# Side-chain changes in a nanobody against a DUSAM domain-containing protein

The target is a DUSAM domain-containing protein from Cystobacterineae.

Target sequence: MVEDLEGDWHQLRVLDTRAQQEGTVVLDDALRTLLRRTGPSVAMTTAEVDAGLHTPEAARTLLHQMRQRVTEGSRRLGDALHRMYRLRDQGDLDGARQQMRDLLAVEVVPYYRELAQGQLADLD

Starting nanobody, numbered sequentially rather than by an antibody scheme: QLQLVESGGGLVQAGGSMRLSCAASRNLFNIEVGWHRQAPGKQRELVAKIFNESTYYADSVKGRFTISRDNTKNTVYLQMNSLKVEDTAVYYCAAYDFKSAQSYWGQGTQVTVSS

Predicted starting complex, target first:
Amino acid sequence: MVEDLEGDWHQLRVLDTRAQQEGTVVLDDALRTLLRRTGPSVAMTTAEVDAGLHTPEAARTLLHQMRQRVTEGSRRLGDALHRMYRLRDQGDLDGARQQMRDLLAVEVVPYYRELAQGQLADLD
Amino acid sequence: QLQLVESGGGLVQAGGSMRLSCAASRNLFNIEVGWHRQAPGKQRELVAKIFNESTYYADSVKGRFTISRDNTKNTVYLQMNSLKVEDTAVYYCAAYDFKSAQSYWGQGTQVTVSS
């Protein structure tokens, strides 16, 4: 069963915020499990995740990178949607489609890619 | 499957402020929520939208209205400042779930701005 994406991404934000405030992470089994479980959801390979689990410093970096992919992906999708709505309301459907294509050219996070693909299909 | 309840509308004098609330029946994770309004005899128009951290405003309300959300309460707010008589309308909360491609609408709340 696919893990609770919303819950896991919330934990990334909480833990990354704490790590930034404290300057370190506690690299315990709970953190290892979370990062391994959420890695695919932010387009990280098993090898990339495992490389970050050797030291607390590497785990802090990995945690931040994962959190940033979620946050930046959310921002990119929201901004692209805004541009798409404006163009669609102006009757420029090709321009609206292009906003989703431009997003898909740079977005790696599977969930955000899926949402963009759905919007592109709805415009056809 | 997603129910939306608006509150906070009423009567206010021009230049005044008002906050609308839209309470959702479940988590708004990756659901876009917006406020629309419809004045008598006019078409419904978009006022503002929020998707996670990204916000969008109609030109007519930029700088005066602020959309925000509180994920712990599954609630979206519309803070309306410097209200004008032309802001008088029924305001509707709407949500769009990108995963299911389903739209959901509230019942609307009346905002009346008197001169």

All structures and effects on binding here are computed predictions, not measurements.

## Trial 1: F29K

Q: What happens when lysine replaces Phe29 in the binder's CDR1 loop?

A: The modelled interface deteriorates sharply. Phe29 rests against target Leu5, Glu6, Trp9 and Tyr111, and the lysine variant cannot be placed reliably. A charged side chain probably suits this largely hydrophobic patch poorly. The starting sequence remains the working design.

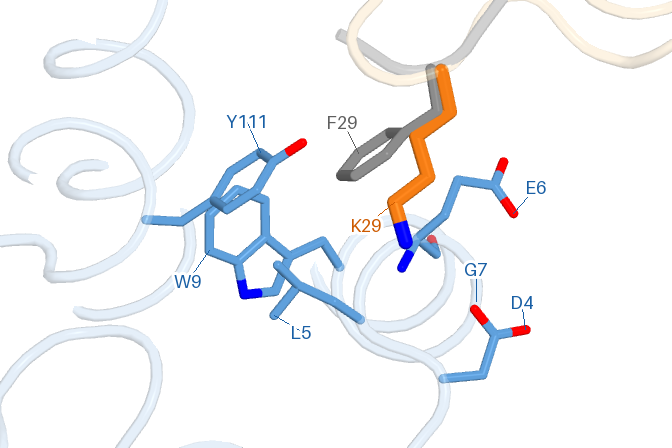
F29K is laid onto the earlier pose near target Leu5, Trp9 and Tyr111, with the old side chain gray, the new one orange and target residues blue. Here and below, any dashes link polar atoms that lie close in one sampled model; the text counts only contacts that most of the models share.

## Trial 2: F51T/S54N

Q: How does CDR2 fare with threonine at 51 and asparagine at 54?

A: The modelled interface deteriorates severely, leaving no trustworthy pose. In the working design, Phe51 lies against target Leu77 and Leu81, while Ser54 touches target Gly78 and hydrogen-bonds to Asp79. Disturbing either could be responsible, and neither change is kept.

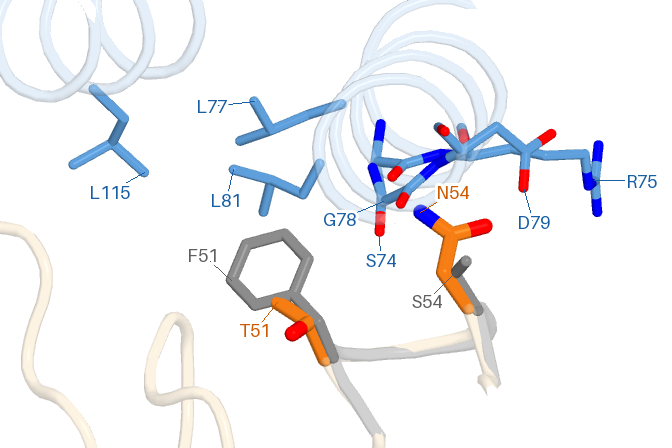
F51T/S54N is overlaid on the earlier pose beside target Leu77, Gly78, Asp79 and Leu81.

## Trial 3: F98L

Q: What does exchanging phenylalanine for leucine do in CDR3?

A: It improves the modelled interface, and F98L enters the working design. Leu98 keeps the ring's contacts with target Leu81 and Leu115 but not Gln119, and binder Lys49 stops touching target Tyr85. The contacts alone do not explain the gain; perhaps the smaller side chain fits more comfortably.

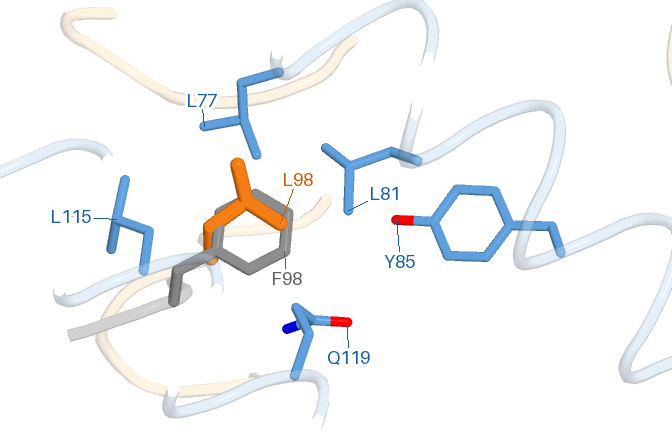
F98L is shown with target Leu81, Leu115 and Gln119.

## Trial 4: N27V/F51I

Q: Suppose valine goes into CDR1 at 27 and isoleucine into CDR2 at 51?

A: The modelled interface deteriorates greatly, so both are dropped. Asn27 only grazes target Glu6, and Val27 makes no lasting contact. Phe51 sits against target Leu77 and Gly78, whereas Ile51 merely brushes Gly78. Binder Glu32 also loses its hydrogen bond to target Tyr85. The missing ring is a plausible cause, though it is not isolated.

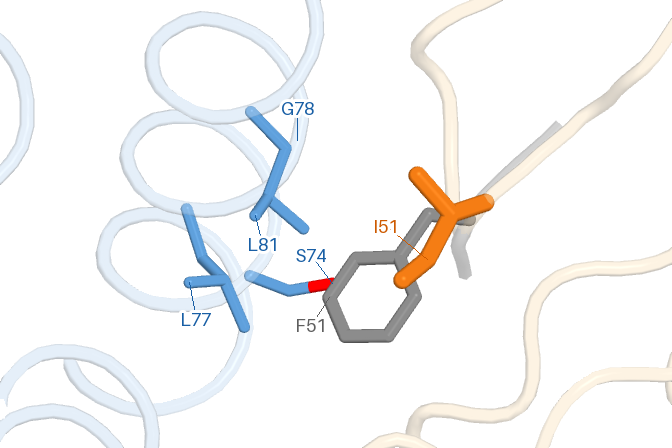
F51I appears beside target Leu77, Gly78 and Leu81.

## Trial 5: N30G/T55L

Q: What about glycine at 30 in CDR1 with leucine at 55 in CDR2?

A: The modelled interface improves, and both changes are carried forward. Gly30 retains little of Asn30's contact with target Tyr111, and Leu55 loses Thr55's faint touch on target His82. The gains lie elsewhere: binder Lys49 replaces Glu32 in hydrogen-bonding to target His82, Tyr96 meets target Tyr85, and the Leu98 backbone bonds to target Gln119. The binder may settle differently, but neither change can be credited alone.

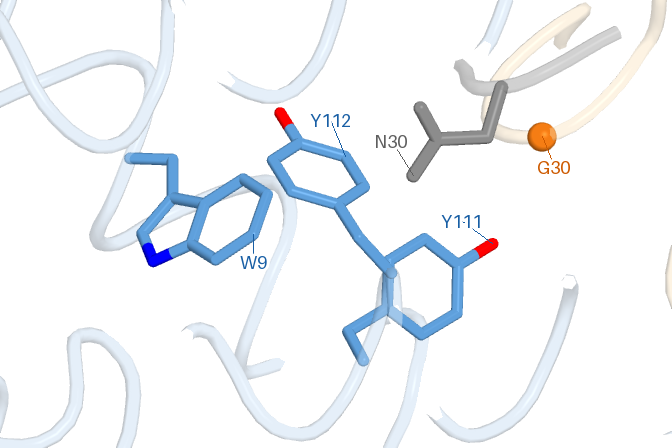
N30G is drawn near target Trp9, Tyr111 and Tyr112.

## Trial 6: K99R

Q: Does it matter whether CDR3 carries lysine or arginine at 99?

A: The modelled interface is essentially unchanged. Both residues form a salt bridge with target Glu114 and lean on Leu115, so either positive side chain seems to serve. The working design keeps Lys99.

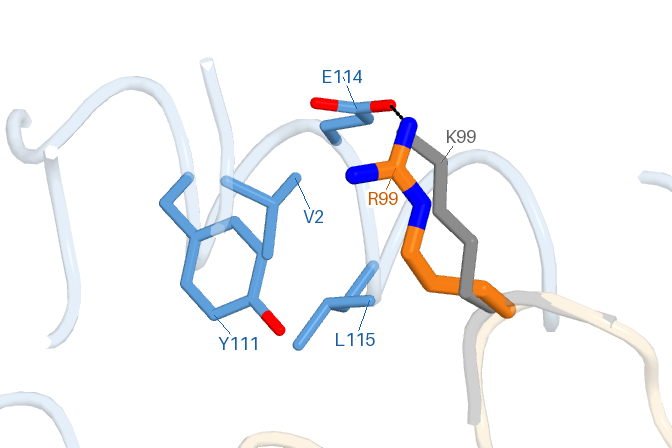
K99R is shown beside target Glu114 and Leu115.

## Trial 7: Y96F

Q: What follows from removing the hydroxyl of Tyr96 in CDR3?

A: A large deterioration of the modelled interface follows. Tyr96 contacts target Tyr85 and Gln119 and hydrogen-bonds to the latter. Phe96 cannot make that bond and lies against target His82 and Tyr85, while several CDR2 contacts disappear. The hydroxyl probably helps position the binder, and Tyr96 stays.

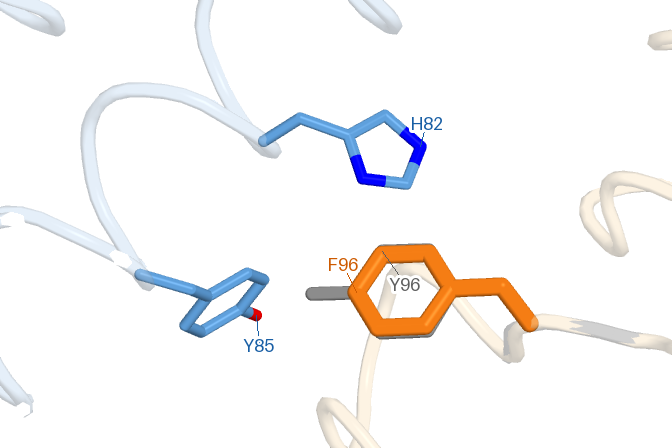
Y96F is shown near target His82 and Tyr85, with the old binder laid onto the new pose.

## Trial 8: E32W

Q: How does tryptophan compare with glutamate at 32 in CDR1?

A: With tryptophan, the modelled interface deteriorates markedly. Glu32 touches and hydrogen-bonds to target Tyr85, whereas Trp32 meets target Gly78 and Leu81. Binder Ser54 and Tyr96 each lose a hydrogen bond too, suggesting that the bulky ring disturbs the surrounding polar pairings. Glu32 is retained.

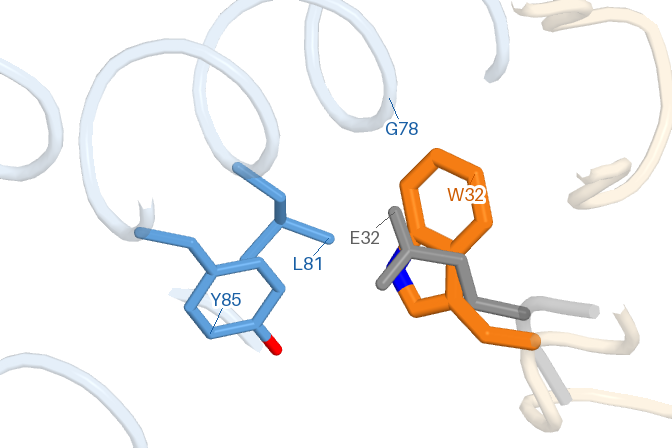
E32W appears with target Gly78, Leu81 and Tyr85.

## Trial 9: L98F/K99R

Q: What if CDR3 takes phenylalanine at 98 together with arginine at 99?

A: The modelled interface deteriorates steeply, with no dependable pose, and the pair is set aside. Leu98 normally nestles against target Leu81 and Leu115, next to the salt bridge from Lys99 to target Glu114. Since K99R alone makes little difference, suspicion falls on the larger ring at 98.

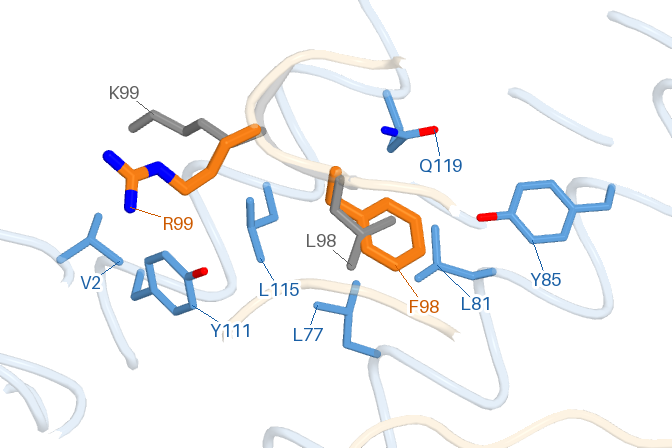
L98F/K99R is superimposed on the earlier pose near target Leu81, Leu115 and Gln119.

## Trial 10: F51Y/Y96S

Q: Where do tyrosine at 51 in CDR2 and serine at 96 in CDR3 lead?

A: The modelled interface deteriorates, and the working design stands. Tyr51 keeps contact with target Leu77 and adds Ser74, but the short Ser96 loses target Tyr85 and Gln119. Binder Ala101 gains a contact with target Asp122, while Ser54 loses its bonds to target Asp79. The lost hydrogen bonds may outweigh the added packing.

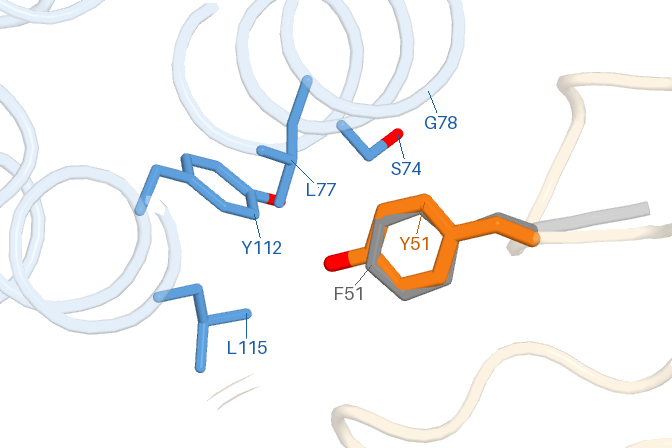
F51Y is drawn with target Ser74, Leu77 and Gly78.

## Trial 11: S54T

Q: What does one extra methyl group do at 54 in CDR2?

A: It makes the modelled interface deteriorate. Ser54 fits against target Arg75 and Gly78 and hydrogen-bonds to both the side chain and backbone of Asp79. Thr54 keeps only the Gly78 contact. Branching probably hinders placement of the hydroxyl so close to the helix, and serine stays.

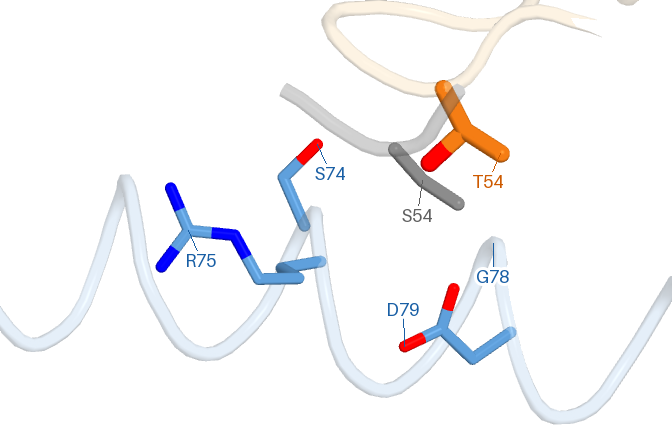
S54T is shown against target Arg75, Gly78 and Asp79.

## Trial 12: N52G

Q: What happens if Asn52 in CDR2 gives up its side chain?

A: The modelled interface improves greatly, and N52G joins the working design. Asn52 hydrogen-bonds to target Ser74, which Gly52 only skims. Binder Glu53 also loses a salt bridge with target Arg13 and a hydrogen bond to Ser74. These losses do not explain the result; glycine may allow a more favorable loop shape.

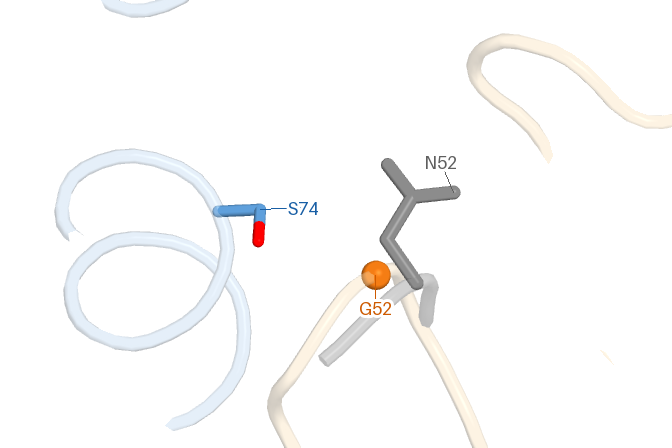
N52G appears next to target Ser74.

## Trial 13: L98F/S100T

Q: How does CDR3 respond to phenylalanine at 98 with threonine at 100?

A: The modelled interface deteriorates heavily, and neither change is adopted. Neither residue at 100 holds a stable contact. Phe98 meets target Leu81, Tyr85 and Gln119, but lacks leucine's contact with Leu115 and backbone bond to Gln119. Binder Lys49, Phe51 and Tyr96 also lose contacts, which could reflect crowding by the ring.

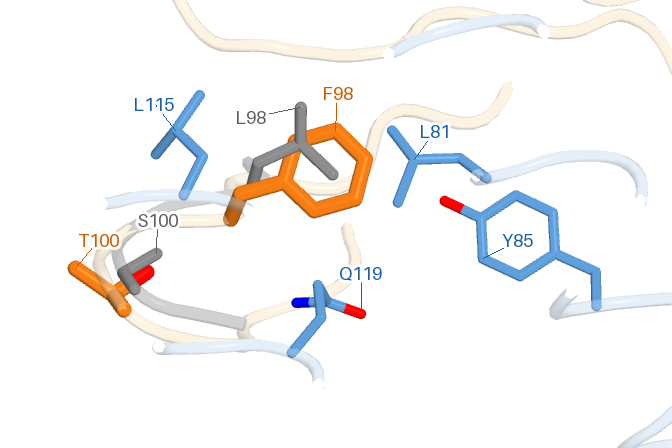
L98F/S100T is shown with target Leu81, Tyr85, Leu115 and Gln119.

## Trial 14: Y56F/L98V

Q: And phenylalanine at 56 in CDR2 with valine at 98 in CDR3?

A: The modelled interface holds about level. Phe56 rests on target His82 as tyrosine does. Val98 preserves the contacts with target Leu81 and Leu115 and the backbone bond to Gln119. A ring at 56 and a compact aliphatic residue at 98 appear sufficient, but the working design keeps Tyr56 and Leu98.

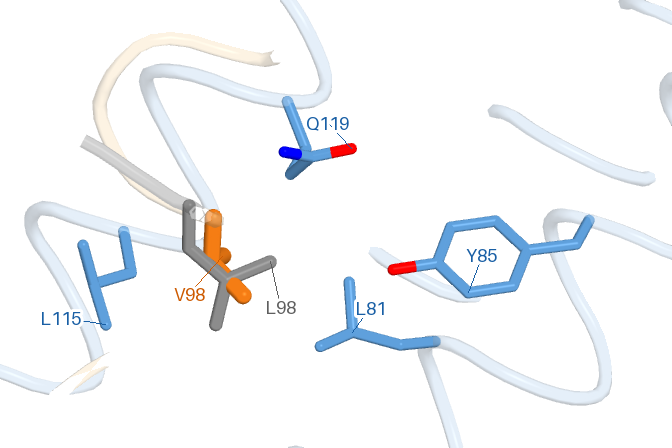
L98V is drawn among target Leu81, Leu115 and Gln119.

## Trial 15: K99F

Q: What comes of trading the charge at 99 in CDR3 for an aromatic ring?

A: The modelled interface deteriorates. Lys99's salt bridge with target Glu114 gives way to Phe99 packing against target Leu115. That hydrophobic contact apparently fails to repay the lost charge pair, so lysine remains.

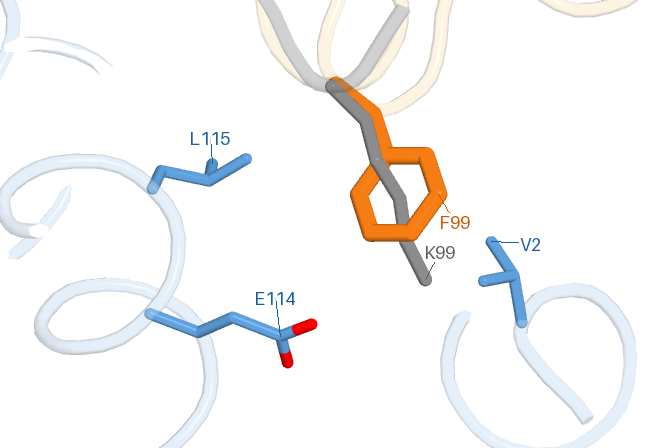
K99F appears beside target Glu114 and Leu115.

## Trial 16: F29A/K99Y

Q: Suppose CDR1 takes alanine at 29 while CDR3 takes tyrosine at 99?

A: The modelled interface deteriorates drastically, and no credible pose emerges. Alanine is too small to reproduce Phe29's spread over target Val2, Leu5, Glu6, Trp9 and Tyr111, and tyrosine lacks the charge to pair with target Glu114. Both losses may contribute, and both changes are discarded.

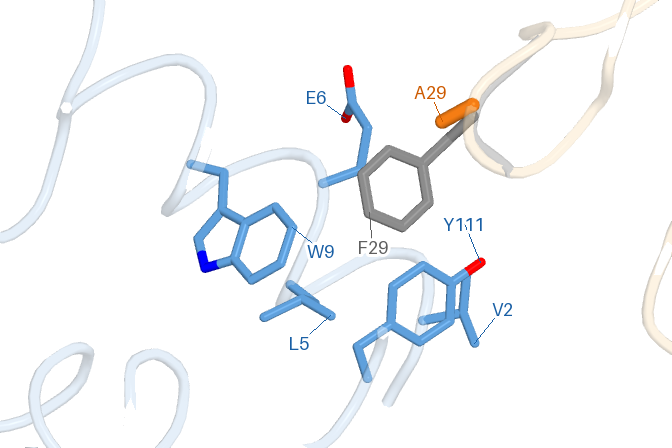
F29A is laid onto the earlier pose by target Val2, Leu5, Glu6, Trp9 and Tyr111.

## Trial 17: G30M

Q: What does methionine do in place of glycine at 30 in CDR1?

A: It leaves the modelled interface about as favorable as before, so Gly30 stays. Glycine scarcely reaches target Tyr111, while Met30 lies against target Tyr111, Tyr112 and Leu115. However, binder Phe51 leaves target Ser74, and Leu98 loses its backbone bond to target Gln119. The gains and losses may cancel.

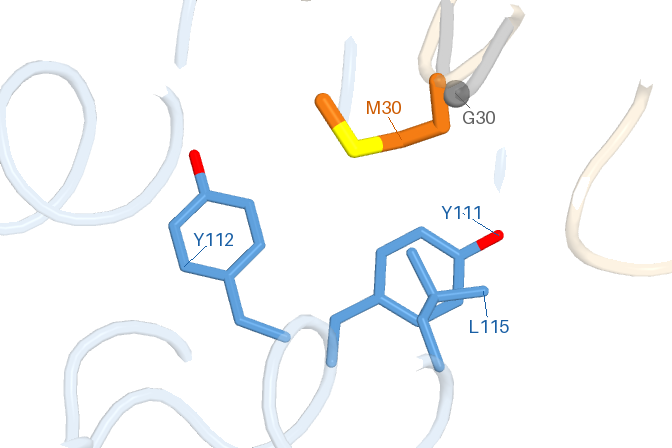
G30M is shown with target Tyr111, Tyr112 and Leu115.

## Trial 18: L98F

Q: How does phenylalanine at 98 in CDR3 fare as the only change?

A: The modelled interface deteriorates sharply, and Leu98 is kept. The ring again gains target Tyr85 while losing Leu115 and the backbone bond to Gln119. Binder Glu32 parts from target Tyr85, and Asn27 stops packing against target Glu6. This isolates phenylalanine as unfavorable here, probably because of its bulk.

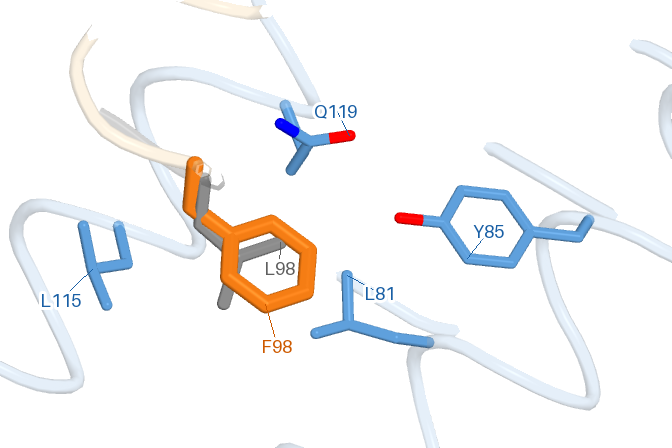
L98F is drawn beside target Leu81, Tyr85, Leu115 and Gln119.

## The resulting design: N30G/N52G/T55L/F98L

The best design overall is the working design from trial 12, whose modelled interface is confidently predicted and greatly improved over the start.

Final sequence: QLQLVESGGGLVQAGGSMRLSCAASRNLFGIEVGWHRQAPGKQRELVAKIFGESLYYADSVKGRFTISRDNTKNTVYLQMNSLKVEDTAVYYCAAYDLKSAQSYWGQGTQVTVSS

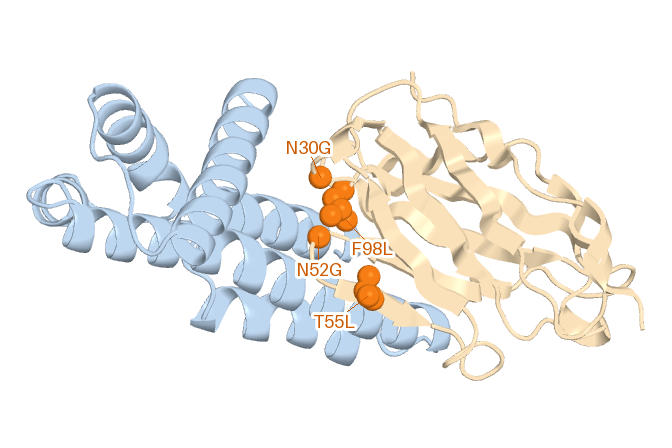
The whole complex shows the target in pale blue and the binder in pale orange, with N30G/N52G/T55L/F98L as orange spheres.

## What this target wants from a binder

The predictions favor hydrophobic side chains sized to each patch of the target's helices. Binder Phe29 covers the patch around target Leu5, Trp9 and Tyr111. Position 98 suits leucine, or apparently valine, against target Leu81 and Leu115. Phe51 on target Leu77 seems worth keeping, although it is only ever replaced alongside another change, and a ring at 56 covers target His82.

Around these, the predictions favor specific polar partners: Glu32 for target Tyr85, the small Ser54 for target Asp79, the Tyr96 hydroxyl for target Gln119, and lysine or arginine at 99 for target Glu114. In the final model, binder Asn27, Lys49 and Glu53 add polar links to target Glu6, His82 and Arg75, respectively. Glycine is preferred to asparagine at 52 despite making less contact, while 30 accepts glycine or methionine.

The predictions disfavor losing the ring at 29, tryptophan at 32, threonine at 54, removing the hydroxyl at 96, phenylalanine at 98 and an uncharged ring at 99.